Interviewer: What is the target, and where does the binder sit?

Designer: The target is the UPF0102 protein Apau_0831 from Synergistales. The binder, a 118-residue nanobody, is modelled against a beta strand and the helices and loops flanking it, a hydrophobic patch with charged edges. All structures and outcomes here are computed rather than measured, so real binding may differ.

Interviewer: The target sequence is: MTPRELGCLGEDLAAKHLAALGWAVLERNVRLPGGEIDLVAREGDELVLVEVRTRSESRLQEASDTVGPEKLRRLVRAGRNYVARRRYDGFWRIDLLALDRTGSGWSVHHHRDITGGRYDG

The starting nanobody is: QGQLVESGGGLVQPGGSLRLSCADAGDIDDIDIMAWYRQAPGKERELVARITSIGLANYADFVKGRFTISRDNAKSTLYLQMNSLKPEDTAMYYCAREDFPSPRKSYWGQGTRVTVSA

Computed backbone of the complex, before any changes:
């Protein structure tokens, strides 16, 4: 399985995982000035931007590791652009959904609010 | 602005099937959430199923695989396929649309009646 195919499969699984939790998954693969957003969803009344990370195997690095400062900065910038374009004025946050391929299945690790705070659009 | 109009309700025996339709459900290319709610006599309205503009659906626990929500954006129509109907499914069924983003506008239809009885 190519990295591209693994990434696509992981994003589909992530979206279905969030939907199974009762979240409304609104958009996928949103390209914006400043960066891309993998999934845009709503948990209740809160907008959640979800970064999806997939791996075919956990060896020295795991998909559930931290998001580096530079990537995080890009995600926040993309999020600000997204809420401005949509004229969203409620609370929003960024989550990480890390998916590791484990033989015939997947391991899902959901890290809520990876910036350590909510944003008010 | 179109108004949501439900159809397809009726009287059906237990184990039967019905397909509900909601016309003028959304003829926009924006982000929205469409849903079916139901209200039995003396009870609060409760979510039955919800589907987003990208086609991902959520179902209430009581559905247990018996119902399928779908939408045809080209026809601006929302559907609810209801199989294996039970007497406890007897209710008024309402179509609802919530436009994203904030402030969210919610639109409701007048409802279509579903009666499941022997």
């Amino acid at each position: 399985m190519t990295p591209r195919e693994l990434g696509c499969l992981g994003e589909d699984l992530a979206a279905k995982h969030l939907a199974a939790l009762g979240w409304a998954v609104l958009e996928r693969n949103v390209r914006l000035p400043g960066g891309e957003i993998d999934l845009v969803a709503r948990e209740g009344d809160e907008l959640v931007l979800v970064e999806v990370r997939t791996r075919s195997e956990s060896r020295l690095q795991e998909a559930s590791d931290t998001v580096g400062p530079e990537k995080l900065r890009r995600l926040v910038r993309a999020g600000r652009n997204y809420v401005a374009r949509r004229r969203y004025d409620g609370f929003w946050r960024i989550d990480l959904l890390a998916l590791d391929r484990t033989g015939s299945g997947w391991s899902v690790h959901h890290h809520r609010d990876i910036t350590g705070g909510r944003y008010d659009g | 602005q179109g108004q949501l109009v439900e159809s397809g309700g009726g009287l059906v025996q237990p184990g039967g099937s019905l397909r509900l339709s909601c016309a003028d459900a959304g003829d926009i290319d924006d982000i929205d959430i469409m849903a079916w709610y139901r209200q039995a006599p003396g009870k609060e309205r409760e979510l039955v199923a919800r589907i987003t503009s990208i086609g991902l659906a959520n179902y209430a626990d009581f559905v247990k695989g018996r119902f399928t929500i779908s939408r045809d954006n080209a026809k601006s129509t929302l559907y609810l396929q209801m199989n294996s109907l039970k007497p406890e499914d007897t209710a008024m069924y309402y179509c609802a649309r919530e436009d994203f983003p904030s402030p969210r506008k919610s639109y409701w239809g007048q409802g279509t009646r579903v009666t499941v009885s022997a």

Which residues meet?

Designer: Numbering runs sequentially along each chain, not by an antibody scheme. The binder's CDR1 and CDR2 cover the target strand A24 to R28, with CDR2 also reaching the helix at target A15 and A19. CDR3 meets target L26, L47, R86 and Y88 and forms salt bridges with target R42 and D45. Each design is built on the template, meaning the best design so far.

Interviewer: Does P101Y, in CDR3, outperform the starting template?

Designer: No, it is predicted to underperform. Proline rests against target R86 and Y88. Tyrosine keeps both and adds packing and a hydrogen bond with target Y82, so the contacts don't explain the loss. Proline's rigidity may help shape the loop.

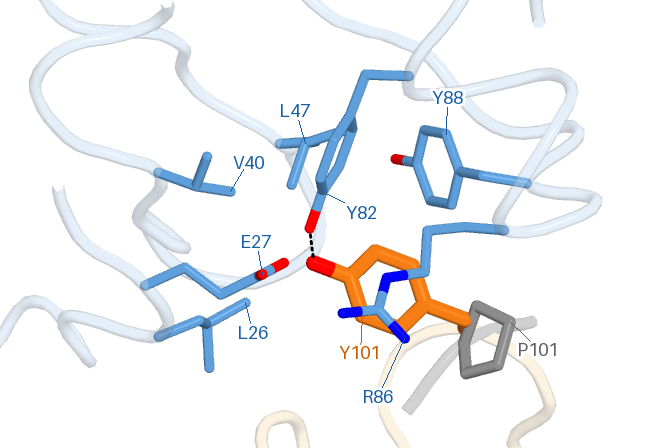
P101Y near target Y82, R86 and Y88, with the old side chain gray, the new one orange and target residues blue. Only one of the repeated predictions is pictured each time, with dashes for its possible hydrogen bonds; only those that persist from model to model count as bonds in the text.

Interviewer: Is T52W, in CDR2, expected to enhance or reduce affinity?

Designer: It is expected to reduce it sharply. Threonine lies against target A24 and V25 and hydrogen-bonds to the V25 backbone. With tryptophan, the binder has no reliable placement. The large ring probably cannot fit so close to the strand.

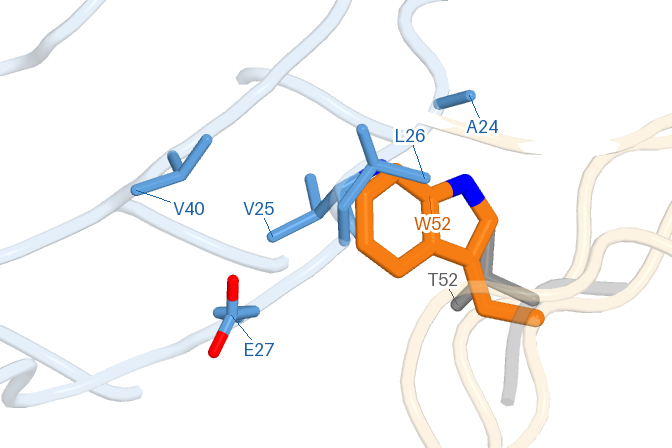
T52W laid onto the earlier design's pose, beside target A24, V25 and L26.

Interviewer: Does T52M hurt binding?

Designer: Yes, predicted binding suffers badly, and the pose is again uncertain. Methionine is flexible, but it is longer than threonine and has no hydroxyl for the target V25 backbone. Both results suggest a need for a small hydrogen-bonding side chain.

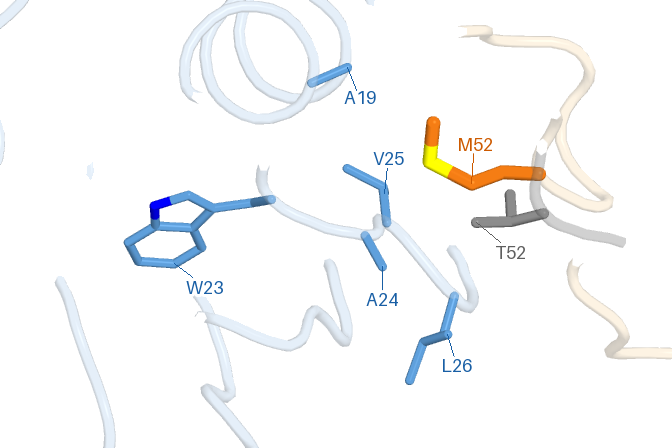
T52M beside target A24, V25 and L26.

Interviewer: If the template acquires R50W, in CDR2, which way does binding move?

Designer: Downward, in the prediction. Arginine only grazes target G22 and A24, and the variant has no dependable pose, so contacts say little. A rigid ring may be hard to accommodate here.

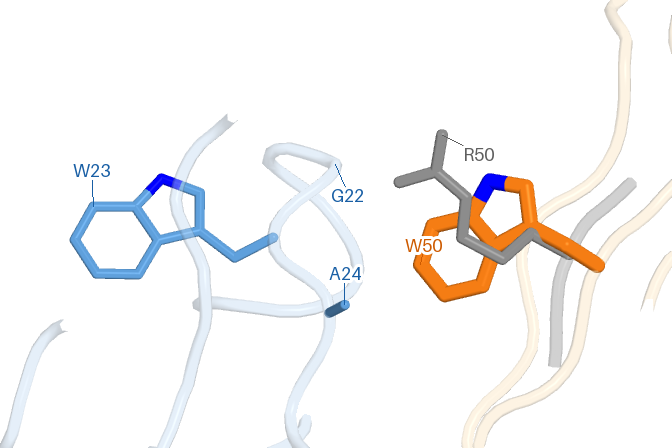
R50W near target G22, W23 and A24.

Interviewer: Is binding preserved with L56Y, also in CDR2?

Designer: Preserved and improved, as modelled. Leucine touches target A15 and V25. Tyrosine keeps those, extends to target A19 and R28, and hydrogen-bonds to R28. Its ring seems to suit the nonpolar surface between helix and strand, while its hydroxyl suits the polar edge. L56Y joins the template.

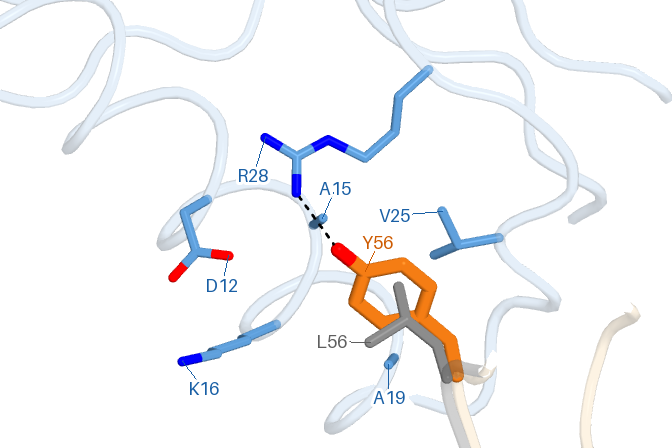
L56Y among target A15, A19, V25 and R28.

Interviewer: Does D29P, in CDR1, outperform that template?

Designer: Yes, it is predicted to bind better. Neither residue makes lasting contact with the target, and binder I33 loses its packing on target A24, so contacts don't account for the gain. Proline may stiffen the loop, or removing a negative charge may help. D29P is carried forward.

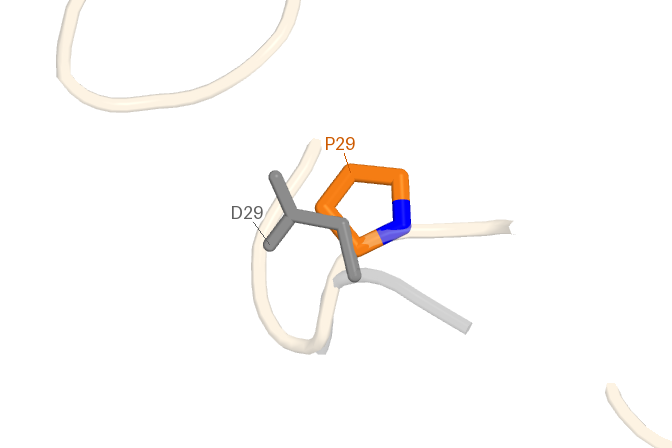
D29P, with no target residue close enough to draw.

Interviewer: Should K105Y, in CDR3, enhance or reduce affinity?

Designer: It is expected to do neither. Neither lysine nor tyrosine engages the target steadily, which may be why trading a charge for a ring matters so little. The template keeps K105.

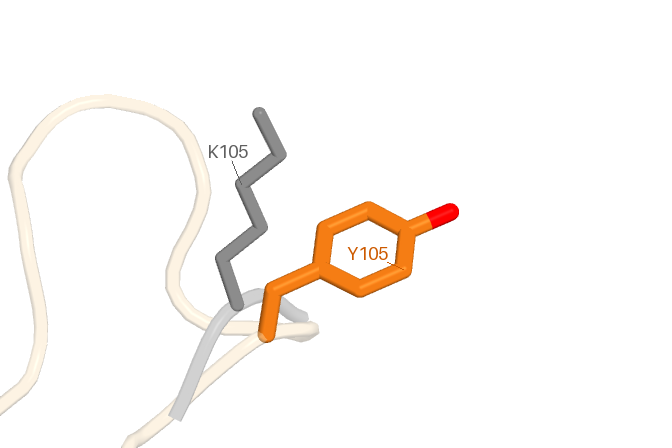
K105Y, with no target residue near enough to show.

Interviewer: Does I54W, in CDR2, hurt binding?

Designer: Yes, severely, according to the prediction. Isoleucine lies along target V25 through R28. Tryptophan instead meets target E27 and R86, and the binder shifts. Binder Y56 and N58 find new strand contacts, but binder I31 loses target L26 and E27, and binder R50 loses a hydrogen bond to the target G22 backbone. The extra bulk apparently displaces a well-fitted surface.

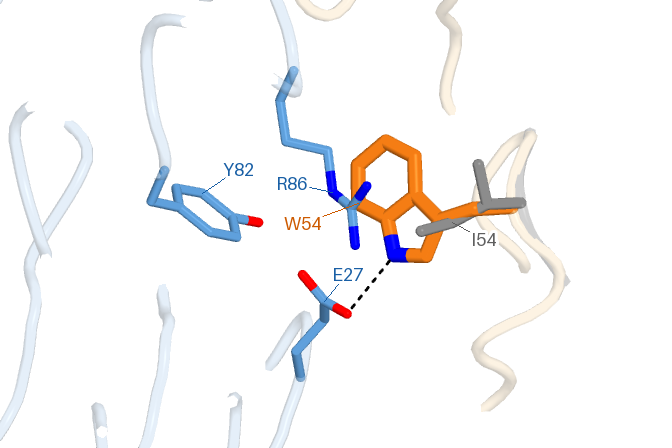
I54W near target E27, Y82 and R86, with the old binder laid onto the new pose.

Interviewer: Suppose the template takes N58D, in CDR2. Where does binding go?

Designer: Most likely down, as modelled. Asparagine hydrogen-bonds to the target A19 backbone and touches target G22. Aspartate keeps only the G22 contact. Elsewhere, binder I33 gains target A24 and binder I54 loses target R28. A negative charge near backbone carbonyl oxygens may be unfavorable.

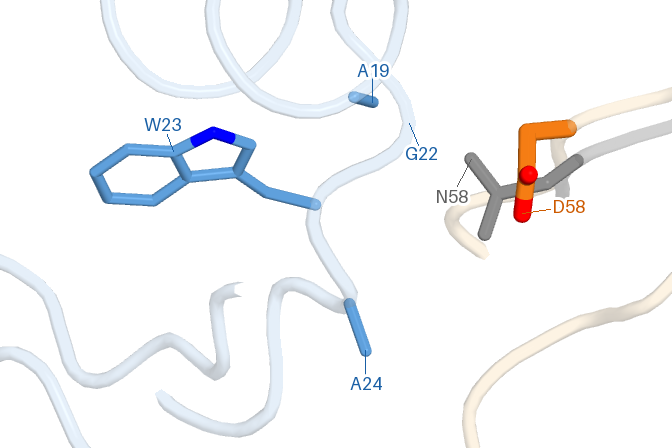
N58D beside target A19, G22 and W23.

Interviewer: Is binding preserved with D32N+N58F, in CDR1 and CDR2?

Designer: It is predicted to be preserved and improved. Binder position 32 has no stable target contact before or after. Phenylalanine gives up the bond to target A19 but stays against target G22, where the absence of a side chain may let a ring lie close. Binder I33 gains target A24, binder I54 loses target R28, and binder R50 no longer sits near the like charge of target R42. Neither edit can take sole credit, and both enter the template.

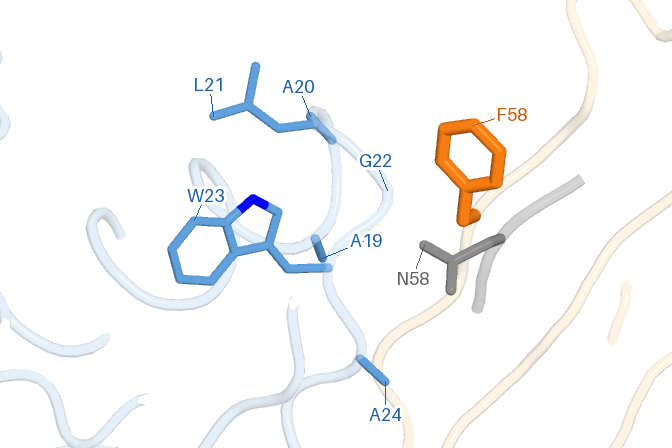
N58F beside target A19, A20, L21 and G22.

Interviewer: Does I31K+T52I outperform the updated template?

Designer: No, its predicted binding is far weaker, with no trustworthy pose. In CDR1, I31 contacts target L26, E27 and R86, so lysine would bring a charge to a packing position. Isoleucine at binder position 52 removes the hydroxyl facing the target V25 backbone. That fits the earlier results there, but either edit could be responsible.

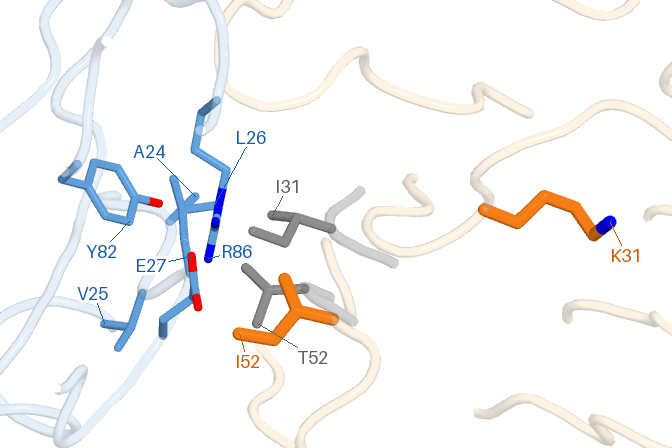
I31K+T52I near target V25, L26, E27 and R86.

Interviewer: Is Y56W likely to raise or lower affinity?

Designer: It is expected to lower it. Tryptophan keeps target A15, A19 and V25 and adds target K16, but loses both the packing and the hydrogen bond with target R28. More contact with the helix apparently doesn't replace tyrosine's link to that arginine.

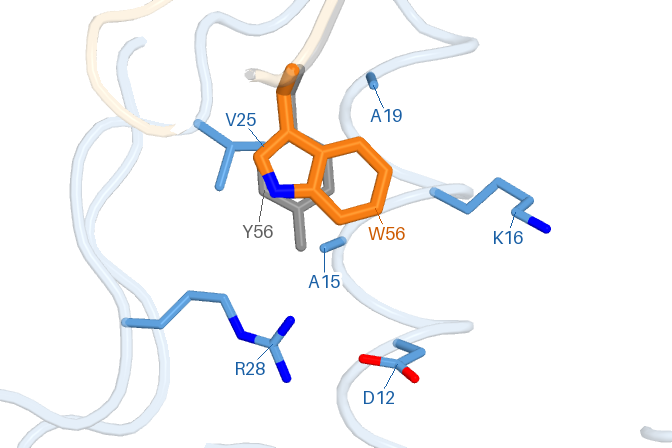
Y56W among target A15, K16, A19, V25 and R28.

Interviewer: Does F58N+E98S hurt binding?

Designer: Yes, modelled binding falls. Asparagine regains the bond to the target A19 backbone, but serine, in CDR3, loses glutamate's salt bridge with target R42. Binder I33 also loses target A24. The missing ring, the missing charge pair or both could matter.

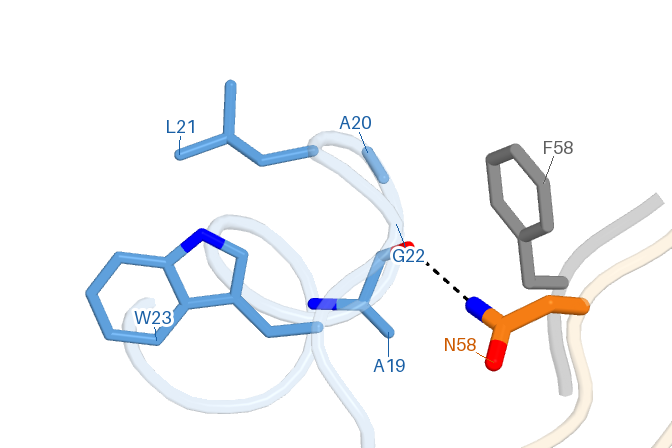
F58N beside target A19, G22 and W23.

Interviewer: And if the template acquires F58N+E98Q, which way does it move?

Designer: Predicted binding moves down. Asparagine bonds to the backbone of target A19 and W23, and glutamine replaces the salt bridge with a hydrogen bond to target R42. These neutral bonds seem worth less than the ring and the charge together, though the two edits can't be separated.

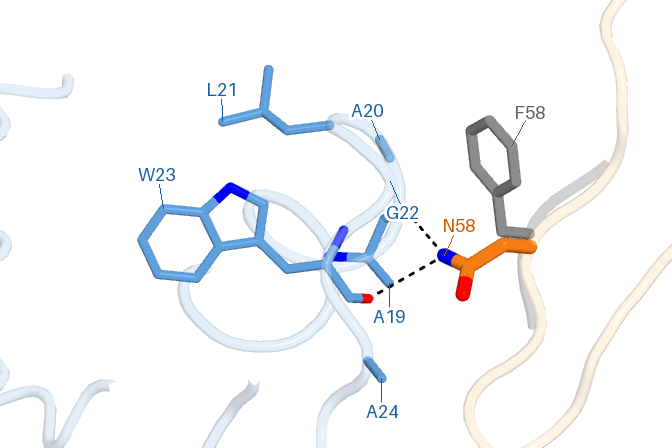
F58N near target A19, G22, W23 and A24.

Interviewer: Is binding preserved with A57I+F58T, both in CDR2?

Designer: No, it is predicted to be reduced. Alanine and isoleucine alike only brush target A19. Threonine gains a hydrogen bond to that residue's backbone but gives up phenylalanine's contact with target G22. Covering the glycine may matter more, although A57I could contribute.

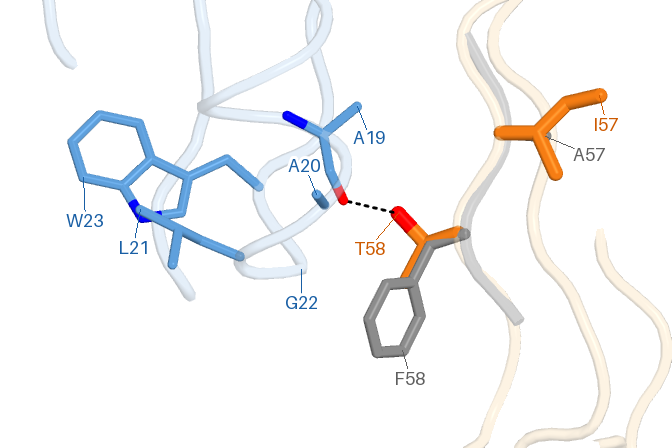
A57I+F58T beside target A19, A20 and G22.

Interviewer: Does R50I+E98Y outperform the template?

Designer: No, it underperforms by a wide margin in the prediction. Isoleucine loses arginine's hydrogen bond to the target G22 backbone, and tyrosine offers no steady contact in place of the salt bridge with target R42. Binder P103 now touches R42, which seemingly cannot offset losing two polar anchors.

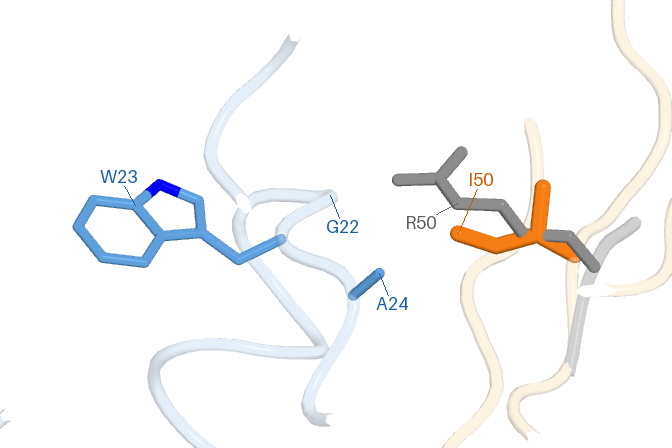
R50I near target G22, W23 and A24.

Interviewer: Is I54A+Y56R expected to enhance or reduce affinity?

Designer: It is expected to reduce it greatly, and the binder can't be placed with confidence. In the template, these residues together cover target V25 through R28 and part of the helix. Alanine presumably leaves a gap, while arginine could repel target R28. Their separate effects are unknown.

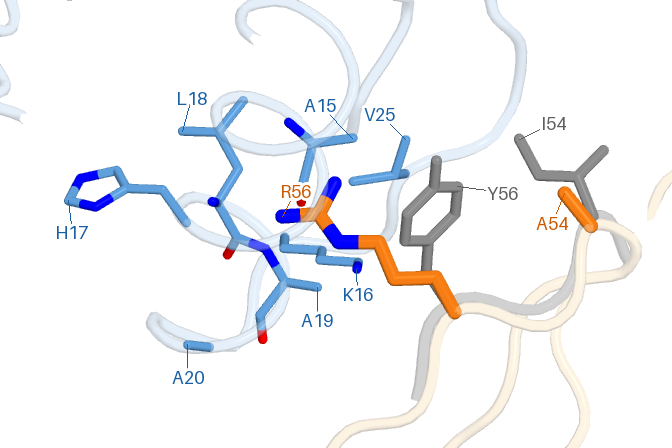
I54A+Y56R laid onto the earlier design's pose, near target A15, A19 and V25.

Interviewer: Does Y56T hurt binding?

Designer: Yes, computed binding weakens. Threonine retains only target V25, losing target A15, A19 and R28. It has a hydroxyl, as tyrosine does, but appears too short to span helix and strand or to reach the arginine.

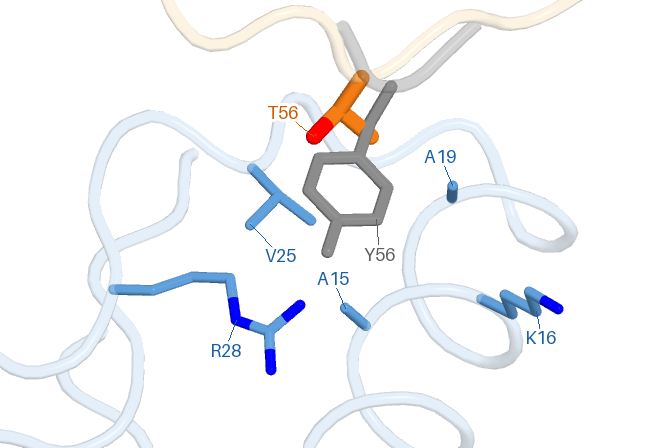
Y56T among target A15, A19, V25 and R28.

Interviewer: Which design is best overall?

Designer: The one carrying D29P+D32N+L56Y+N58F. It is predicted to bind far better than the start, with a confidently modelled interface.

Its sequence is: QGQLVESGGGLVQPGGSLRLSCADAGDIPDINIMAWYRQAPGKERELVARITSIGYAFYADFVKGRFTISRDNAKSTLYLQMNSLKPEDTAMYYCAREDFPSPRKSYWGQGTRVTVSA

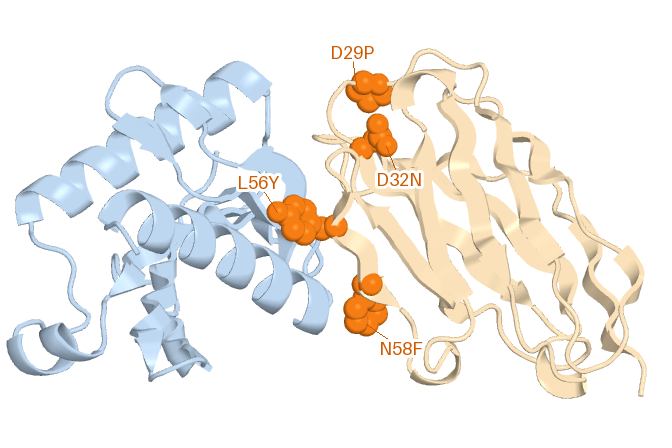
The whole final complex, with the target pale blue, the binder pale orange and side chains that differ from the start as orange spheres.

Interviewer: So what does this target want from a binder?

Designer: The predictions favor a close fit of CDR2 along the target strand. That means a small hydrogen-bonding threonine at binder position 52, a medium-sized branched hydrophobe at 54, and a tyrosine at 56 that spans helix and strand and bonds to target R28. They also favor binder F58 over target G22, at least alongside N32, and proline at binder positions 29 and 101, possibly for loop shape.

Around that core, binder I31, I33 and F100 give target L26 hydrophobic cover, binder R50 bonds to the target G22 backbone, and binder E98 and R104 pair with target R42 and D45 respectively. For I33, F100 and R104, the evidence is modelled contacts alone.

The predictions disfavor tryptophan at binder positions 50, 52, 54 and 56, a larger nonpolar residue at 52, a short one at 56, aspartate at 58, and combinations that give up the E98 salt bridge. An added hydrogen bond is not enough by itself: the favored side chains appear to be those that also fit the space.